# Mutating a minibinder against an archaeal Toprim domain-containing protein

Target sequence: MHSKGRANGSNDPNKRFMLAGQSIGDERRRNRELNCPILVEGKRDKIALESLGFTGTIEVLNRGWNIERVVTLLFEVYGTRNKIDGGAVISVLMDWDRTGGRLQRRIVDLFESFDMKVSQETRTVLMKALKPETRVVESLKGLGYALLPYIEDYDSEI

Starting binder: SKAQALLNIAKQVAKIDKDPKIREGAKEIVKIAEAIIEATGGNVSKEGIDLLKKLKVIVFVYN

A model of the two together, with the target as the first chain:
Amino acid sequence: MHSKGRANGSNDPNKRFMLAGQSIGDERRRNRELNCPILVEGKRDKIALESLGFTGTIEVLNRGWNIERVVTLLFEVYGTRNKIDGGAVISVLMDWDRTGGRLQRRIVDLFESFDMKVSQETRTVLMKALKPETRVVESLKGLGYALLPYIEDYDSEI
Amino acid sequence: SKAQALLNIAKQVAKIDKDPKIREGAKEIVKIAEAIIEATGGNVSKEGIDLLKKLKVIVFVYN
């Protein structure tokens, strides 16, 4: 009976940070170039994205209104489709712990009740790639040293 | 259905919002949504859906 060699697979930290950074870079480009807002839960999450070089609109859920009113405002402001490419009108990035997952589903359902097309692509990648390090958006600030090289490689700024 | 989803959201705002003007406006949206759903047998047109969306904007954002 021969022993099998060990595979160095999908848990490679460099590959995980590369995938996370590329997804953040793509979101950052869309946020800047398509005027596509990204919705986060609070101010600390917004600060985390700003530390990663986001320069477009970052919307904050926690603003003293219930979430149904916030979603209704965002429908009025942004409509149902991105005006430049017809794609997602807003990206939704809640935390990827249990509470964040429930909040994500509730917000997406609310947006879809207004026929708004939303993106969850970056959140899906971050959940898969960064779960060992963090389950919350605000902690991305502390991961900038590892993420920024991959973000900048994908979405260069001159 | 989309009409039922919009109705359920308005009911929640009518119960939980901190602002009494918003709660009252949400109750009026509930009345209108229920009447439209009843009158159409649950087959609410696109125009009916768009009306409910606009009423939500007026009440939840501009009130």

All structures here are modelled, and every binding effect is predicted rather than measured.

## Glutamine 12 to phenylalanine

Q: How does this mutation alter the binder's recognition of the target?

A: Predicted recognition worsens. In the binder's first helix, Gln12 only grazes the target's Glu68 and Arg106. An aromatic ring may suit those charged neighbours poorly, but the variant cannot be placed reliably. The starting design remains the incumbent, the best so far.

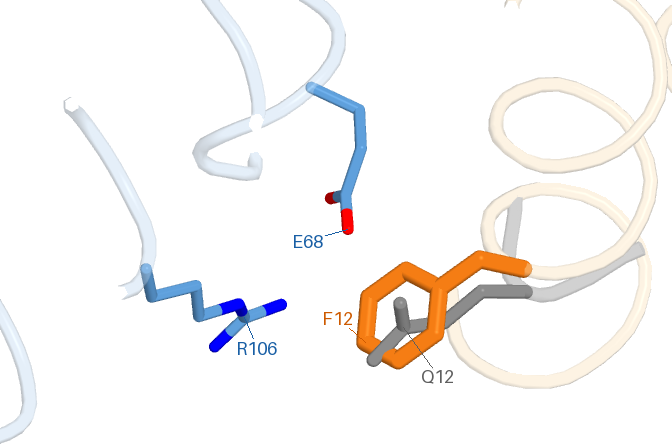
Glutamine 12 to phenylalanine near target Glu68 and Arg106, with the old side chain gray, the new one orange and target residues blue. Throughout, dashed lines are the polar contacts of just the one model drawn; a bond that most other predictions lack is treated as absent in the text.

## Alanine 5 to serine, glutamine 12 to serine

Q: Would these mutations make a stronger or weaker binder?

A: Stronger, in the prediction, and both are carried forward. Binder Ser5 brushes target Ser113, as alanine did, while Ser12 has no lasting contact. The contacts do not explain the gain, and neither mutation can be credited alone.

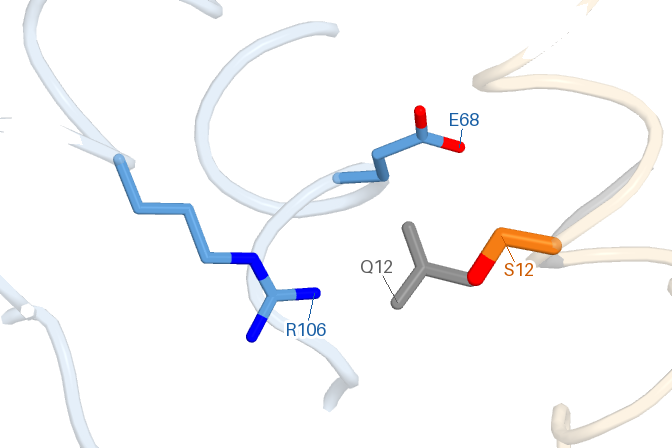
Glutamine 12 to serine, with target Glu68 and Arg106.

## Lysine 53 to valine, phenylalanine 60 to histidine

Q: Up, down or flat: binding after these third-helix mutations?

A: Predicted binding is far down. In the incumbent, Lys53 lies against target Phe75 and Phe114, hydrogen-bonds to the latter's backbone and forms a salt bridge with Asp115. Binder Phe60 rests on target Arg69 and Thr72. Valine cannot supply lysine's polar bonds, but with no dependable model of the complex, the blame cannot be divided.

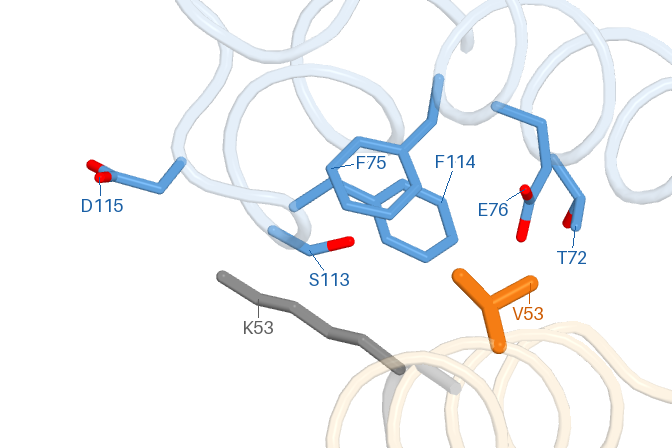
Lysine 53 to valine, with target Phe75, Phe114 and Asp115.

## Phenylalanine 60 to leucine

Q: What does this mutation alone do to recognition?

A: Predicted recognition worsens greatly, and the binder's placement becomes uncertain. Besides its packing, Phe60 makes a backbone hydrogen bond to target Arg69. Leucine keeps the backbone and is also hydrophobic, so this particular incumbent may depend on the larger ring.

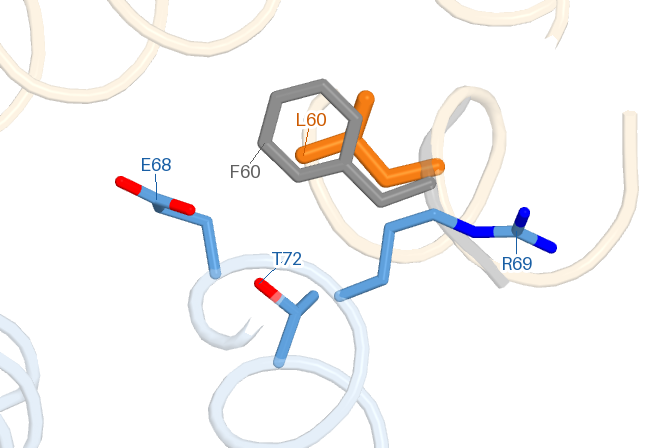
Phenylalanine 60 to leucine, with target Glu68, Arg69 and Thr72.

## Lysine 2 to arginine, leucine 6 to isoleucine

Q: Is the binder stronger or weaker with these first-helix mutations?

A: Weaker, by prediction. The incumbent's Lys2 pairs with target Asp115, and its Leu6 sits against Ser113. Charge and hydrophobicity are conserved, so side-chain shape may matter, though there is no trustworthy complex to confirm it.

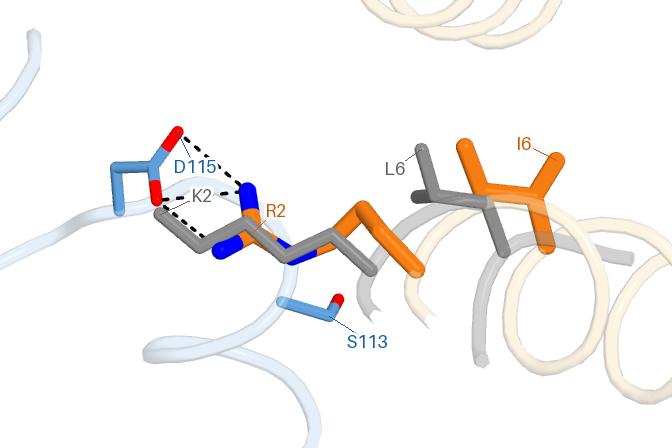
Lysine 2 to arginine and leucine 6 to isoleucine, with target Ser113 and Asp115.

## Lysine 2 to arginine, alanine 10 to glycine, phenylalanine 60 to arginine

Q: Does binding go up, go down or stay flat?

A: Sharply down in the prediction, with no settled binding geometry. Binder Ala10 has no regular target contact, but glycine can loosen a helix. Arg60 could bring positive charge near target Arg69, and the binder's partner for Asp115 changes too. Any of these may contribute.

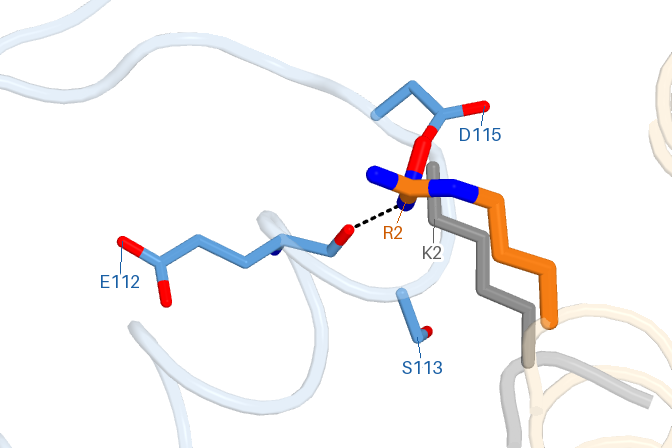
Lysine 2 to arginine, with target Glu112, Ser113 and Asp115.

## Lysine 46 to glutamate, phenylalanine 60 to leucine

Q: How does recognition respond to this pair?

A: It is predicted to worsen greatly, again without a reliable placement. Binder Lys46, in the third helix, has no consistent target partner, and reversing its charge does not rescue Leu60.

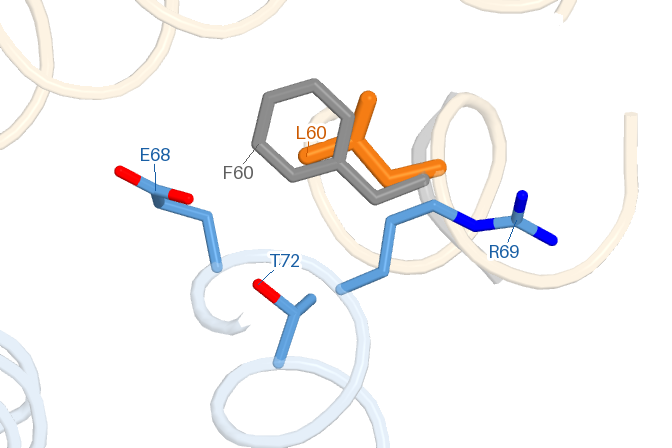
Phenylalanine 60 to leucine beside target Glu68, Arg69 and Thr72.

## Aspartate 17 to tryptophan

Q: Would you call this variant stronger or weaker?

A: Much weaker, as computed. From a binder loop, Asp17 hydrogen-bonds to target Asn66. Bulky tryptophan probably cannot reproduce that short polar link, although the variant's position on the target is unresolved.

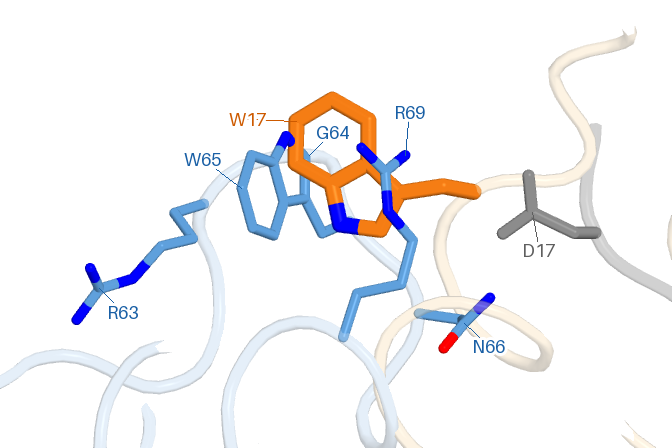
Aspartate 17 to tryptophan, overlaid on the incumbent's pose, with target Trp65, Asn66 and Arg69.

## Serine 5 to lysine, aspartate 17 to glutamine, phenylalanine 60 to arginine

Q: Up, down or flat: binding with all three?

A: Far down, by prediction, and no convincing complex emerges. Binder Ser5 only skims target Ser113, whereas Asp17 and Phe60 engage Asn66 and Arg69. Removing an acid and adding a base near that target arginine may be costly, but neither change is isolated.

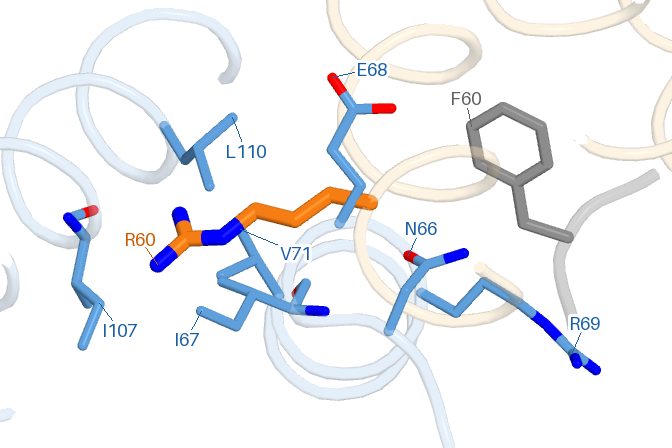
Phenylalanine 60 to arginine, overlaid on the incumbent's pose, with target Asn66, Glu68 and Arg69.

## Aspartate 17 to isoleucine, isoleucine 22 to leucine, phenylalanine 60 to tryptophan

Q: How do these mutations alter recognition?

A: Predicted recognition is far worse. Isoleucine cannot make Asp17's side-chain hydrogen bond to target Asn66, and the other mutations reshape two binder residues that lean on target Arg69. The modelled arrangement is too uncertain to separate their effects.

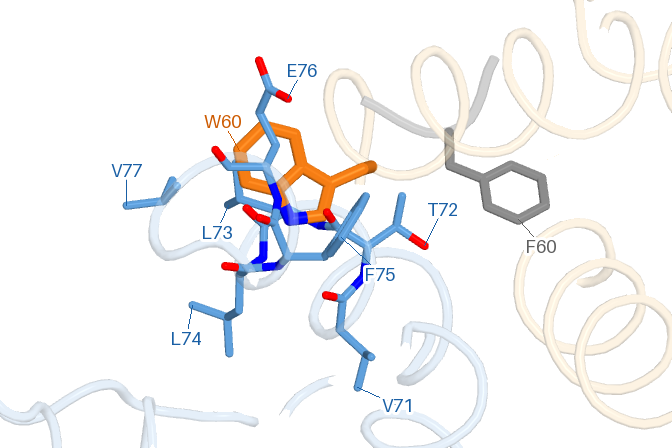
Phenylalanine 60 to tryptophan, overlaid on the incumbent's pose, with target Thr72, Leu73 and Glu76.

## Serine 12 to lysine

Q: Does lysine here make a stronger or weaker binder?

A: Much stronger in the prediction, and this becomes the incumbent. Where serine had no stable partner, Lys12 lies along target Glu68 and forms a salt bridge with it, apparently outweighing the like charge of nearby target Arg106. Binder Ile16 also gains contact with target Asn66, while Lys2 loses its packing against Asp115.

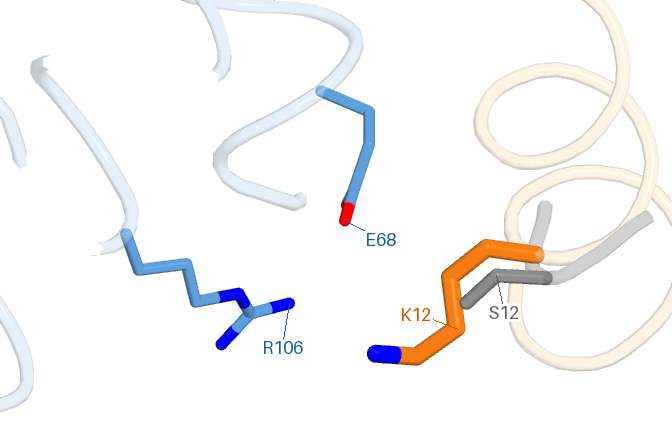
Serine 12 to lysine, with target Glu68 and Arg106.

## Alanine 35 to serine

Q: Is binding up, down or flat after this mutation?

A: Predicted binding is roughly flat, so the incumbent stays. Neither side chain at this second-helix position engages the target. Binder Lys2 regains its packing against target Asp115, without evident benefit.

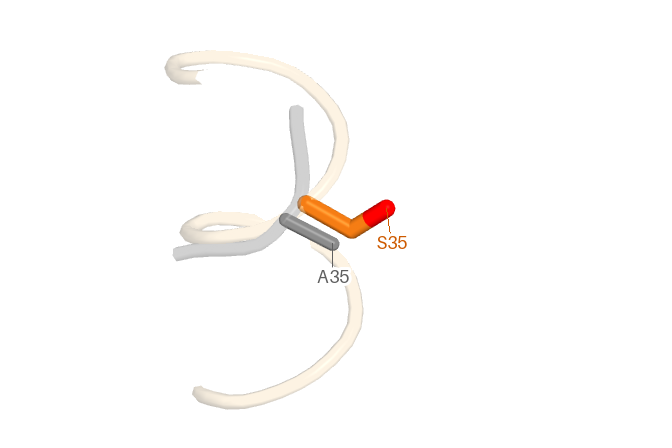
Alanine 35 to serine, with no target residue near enough to draw.

## Aspartate 17 to asparagine, isoleucine 22 to valine, valine 57 to alanine

Q: What happens to recognition in this variant?

A: It worsens greatly in the prediction, leaving no clear docking position. The incumbent's Asp17 forms a salt bridge with target Arg69, which neutral asparagine cannot. Shortening binder Ile22 and Val57 may also thin the packing against target Arg69, Phe75 and Glu76.

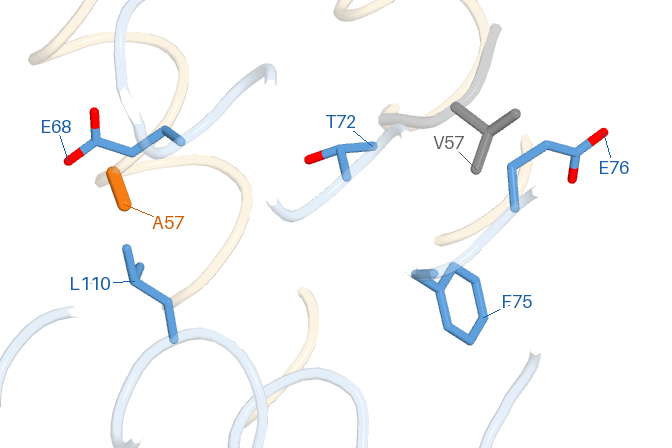
Valine 57 to alanine, overlaid on the incumbent's pose, with target Thr72, Phe75 and Glu76.

## Phenylalanine 60 to leucine, tyrosine 62 to lysine

Q: Would this pair give a stronger or weaker binder?

A: Far weaker, as modelled. Binder Lys62 replaces tyrosine's hydrogen bond to target Glu76 with a salt bridge. Leu60 keeps the backbone bond to target Arg69 but loses the packing there and at Thr72, and binder Lys2 and Leu6 slip off target Ser113. The new charge pair seems not to repay the lost packing.

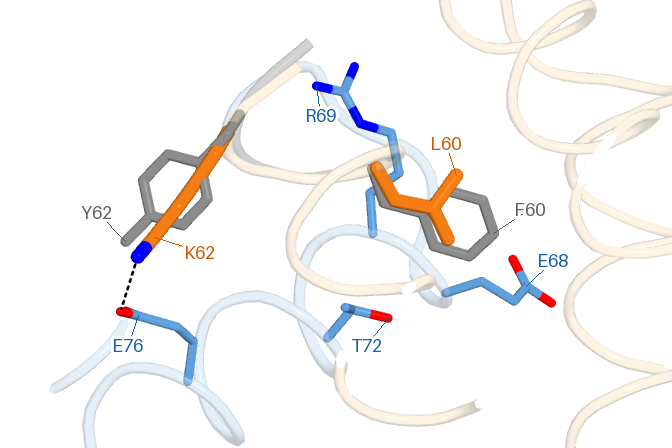
Phenylalanine 60 to leucine and tyrosine 62 to lysine, with target Arg69, Thr72 and Glu76.

## Glutamate 28 to lysine, lysine 56 to leucine, phenylalanine 60 to leucine

Q: Up, down or flat: binding after this combination?

A: Predicted binding is up, and all three mutations are kept. Binder Leu56 meets target Phe114, as lysine did, and Ile9 now joins it. Leu60 retains both the backbone bond to target Arg69 and the packing against Arg69 and Thr72. Binder position 28, in the second helix, still has no regular target contact.

Leu56 may suit the aromatic Phe114 better and help seat Leu60, but no variant isolates it. Given its earlier setbacks, Leu60 appears to depend on the surrounding sequence.

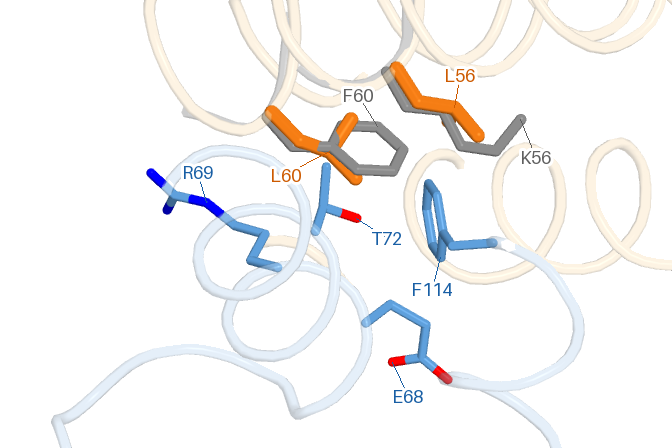
Phenylalanine 60 to leucine and lysine 56 to leucine, with target Arg69, Thr72 and Phe114.

## Lysine 2 to threonine, leucine 60 to tyrosine

Q: How does this pair change recognition?

A: Predicted recognition worsens greatly. Binder Thr2 gives up lysine's contact with target Ser113 and its salt bridge to Asp115. Tyr60 keeps leucine's contacts, reaches target Glu68 and hydrogen-bonds to Asn66. However, binder Ile9, Val13 and Ile16 lose their respective contacts with target Phe114, Glu68 and Asn66, suggesting that one or both mutations unseat the first helix.

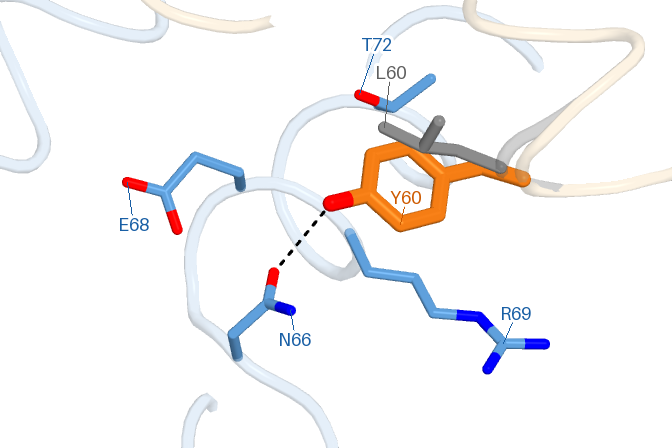
Leucine 60 to tyrosine, with target Asn66, Glu68, Arg69 and Thr72.

## Lysine 53 to isoleucine

Q: Is this variant a stronger or weaker binder?

A: Neither; predicted binding is comparable, and lysine stays. Binder Ile53 loses the hydrogen bond to target Phe114's backbone but still nestles against Phe75 and Phe114. Nonpolar contact may be this position's main contribution.

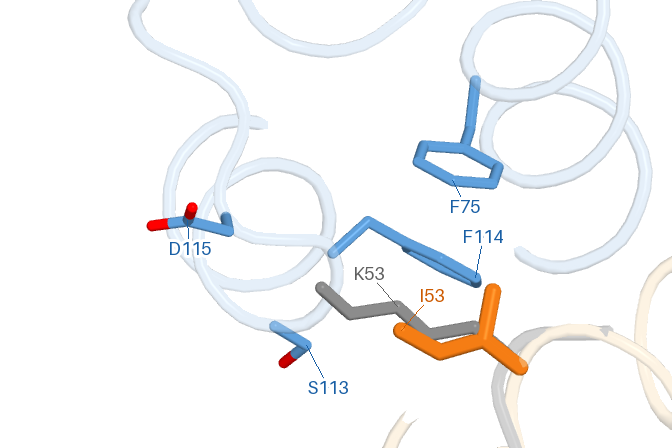
Lysine 53 to isoleucine, with target Phe75, Phe114 and Asp115.

## Leucine 6 to phenylalanine, lysine 12 to glutamate, lysine 53 to glycine

Q: Do these mutations leave binding up, down or flat?

A: Down, by prediction. Binder Phe6 preserves contact with target Ser113 and Phe114, but Glu12 sets a like charge beside target Glu68 in place of a salt bridge. Gly53 loses lysine's contacts, and binder Leu60 stops packing against target Arg69. Both repulsion and lost packing plausibly contribute.

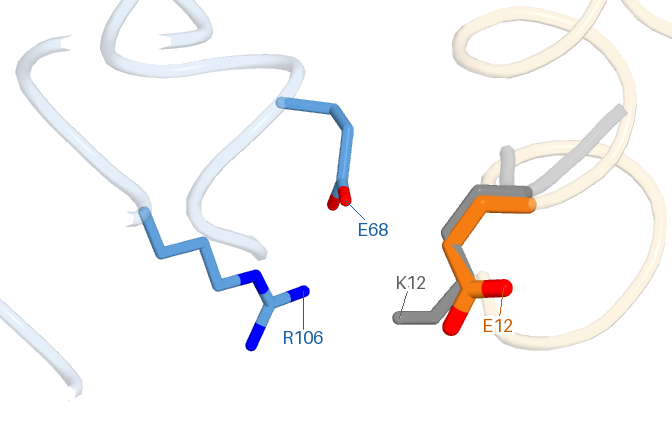
Lysine 12 to glutamate, with target Glu68 and Arg106.

## The resulting design

The best design overall: SKAQSLLNIAKKVAKIDKDPKIREGAKKIVKIAEAIIEATGGNVSKEGIDLLKKLLVIVLVYN

It is predicted to bind far better than the start, with a confidently modelled interface. Its net mutations are alanine 5 to serine, glutamine 12 to lysine, glutamate 28 to lysine, lysine 56 to leucine and phenylalanine 60 to leucine.

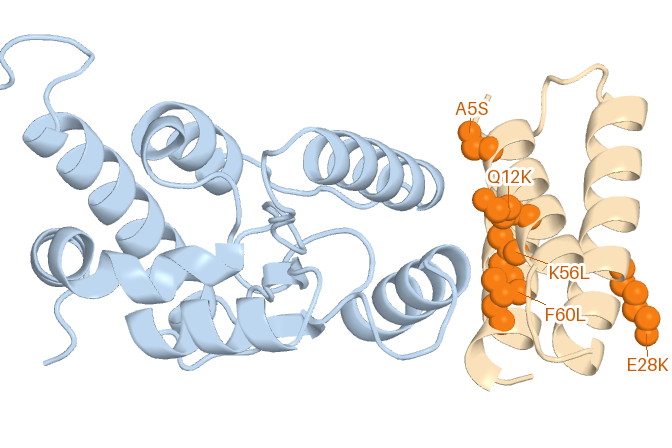
The final complex, target pale blue and binder pale orange, with side chains that differ from the start as orange spheres.

## What this target wants from a binder

The predictions favor complementary charges: binder Lys12 facing target Glu68, Asp17 meeting Asn66 and Arg69, and probably Lys2 facing Asp115. Lys12 is the clearest single gain.

They also favor nonpolar packing, with binder positions 6, 9, 53 and 56 gathered around target Phe114. Either lysine or isoleucine serves at 53. Binder Val13, Ile22, Val57, Leu60 and Val61 cover the target helix from Glu68 to Glu76, and binder Tyr62 hydrogen-bonds to that last residue. Position 60 takes phenylalanine or, in a suitable surrounding sequence, leucine.

The predictions argue against phenylalanine at binder position 12 and tryptophan at 17. Less directly, since these came with other mutations, they disfavor glutamate at 12, smaller packing residues at 22, 53 and 57, and histidine, arginine, tryptophan or tyrosine at 60.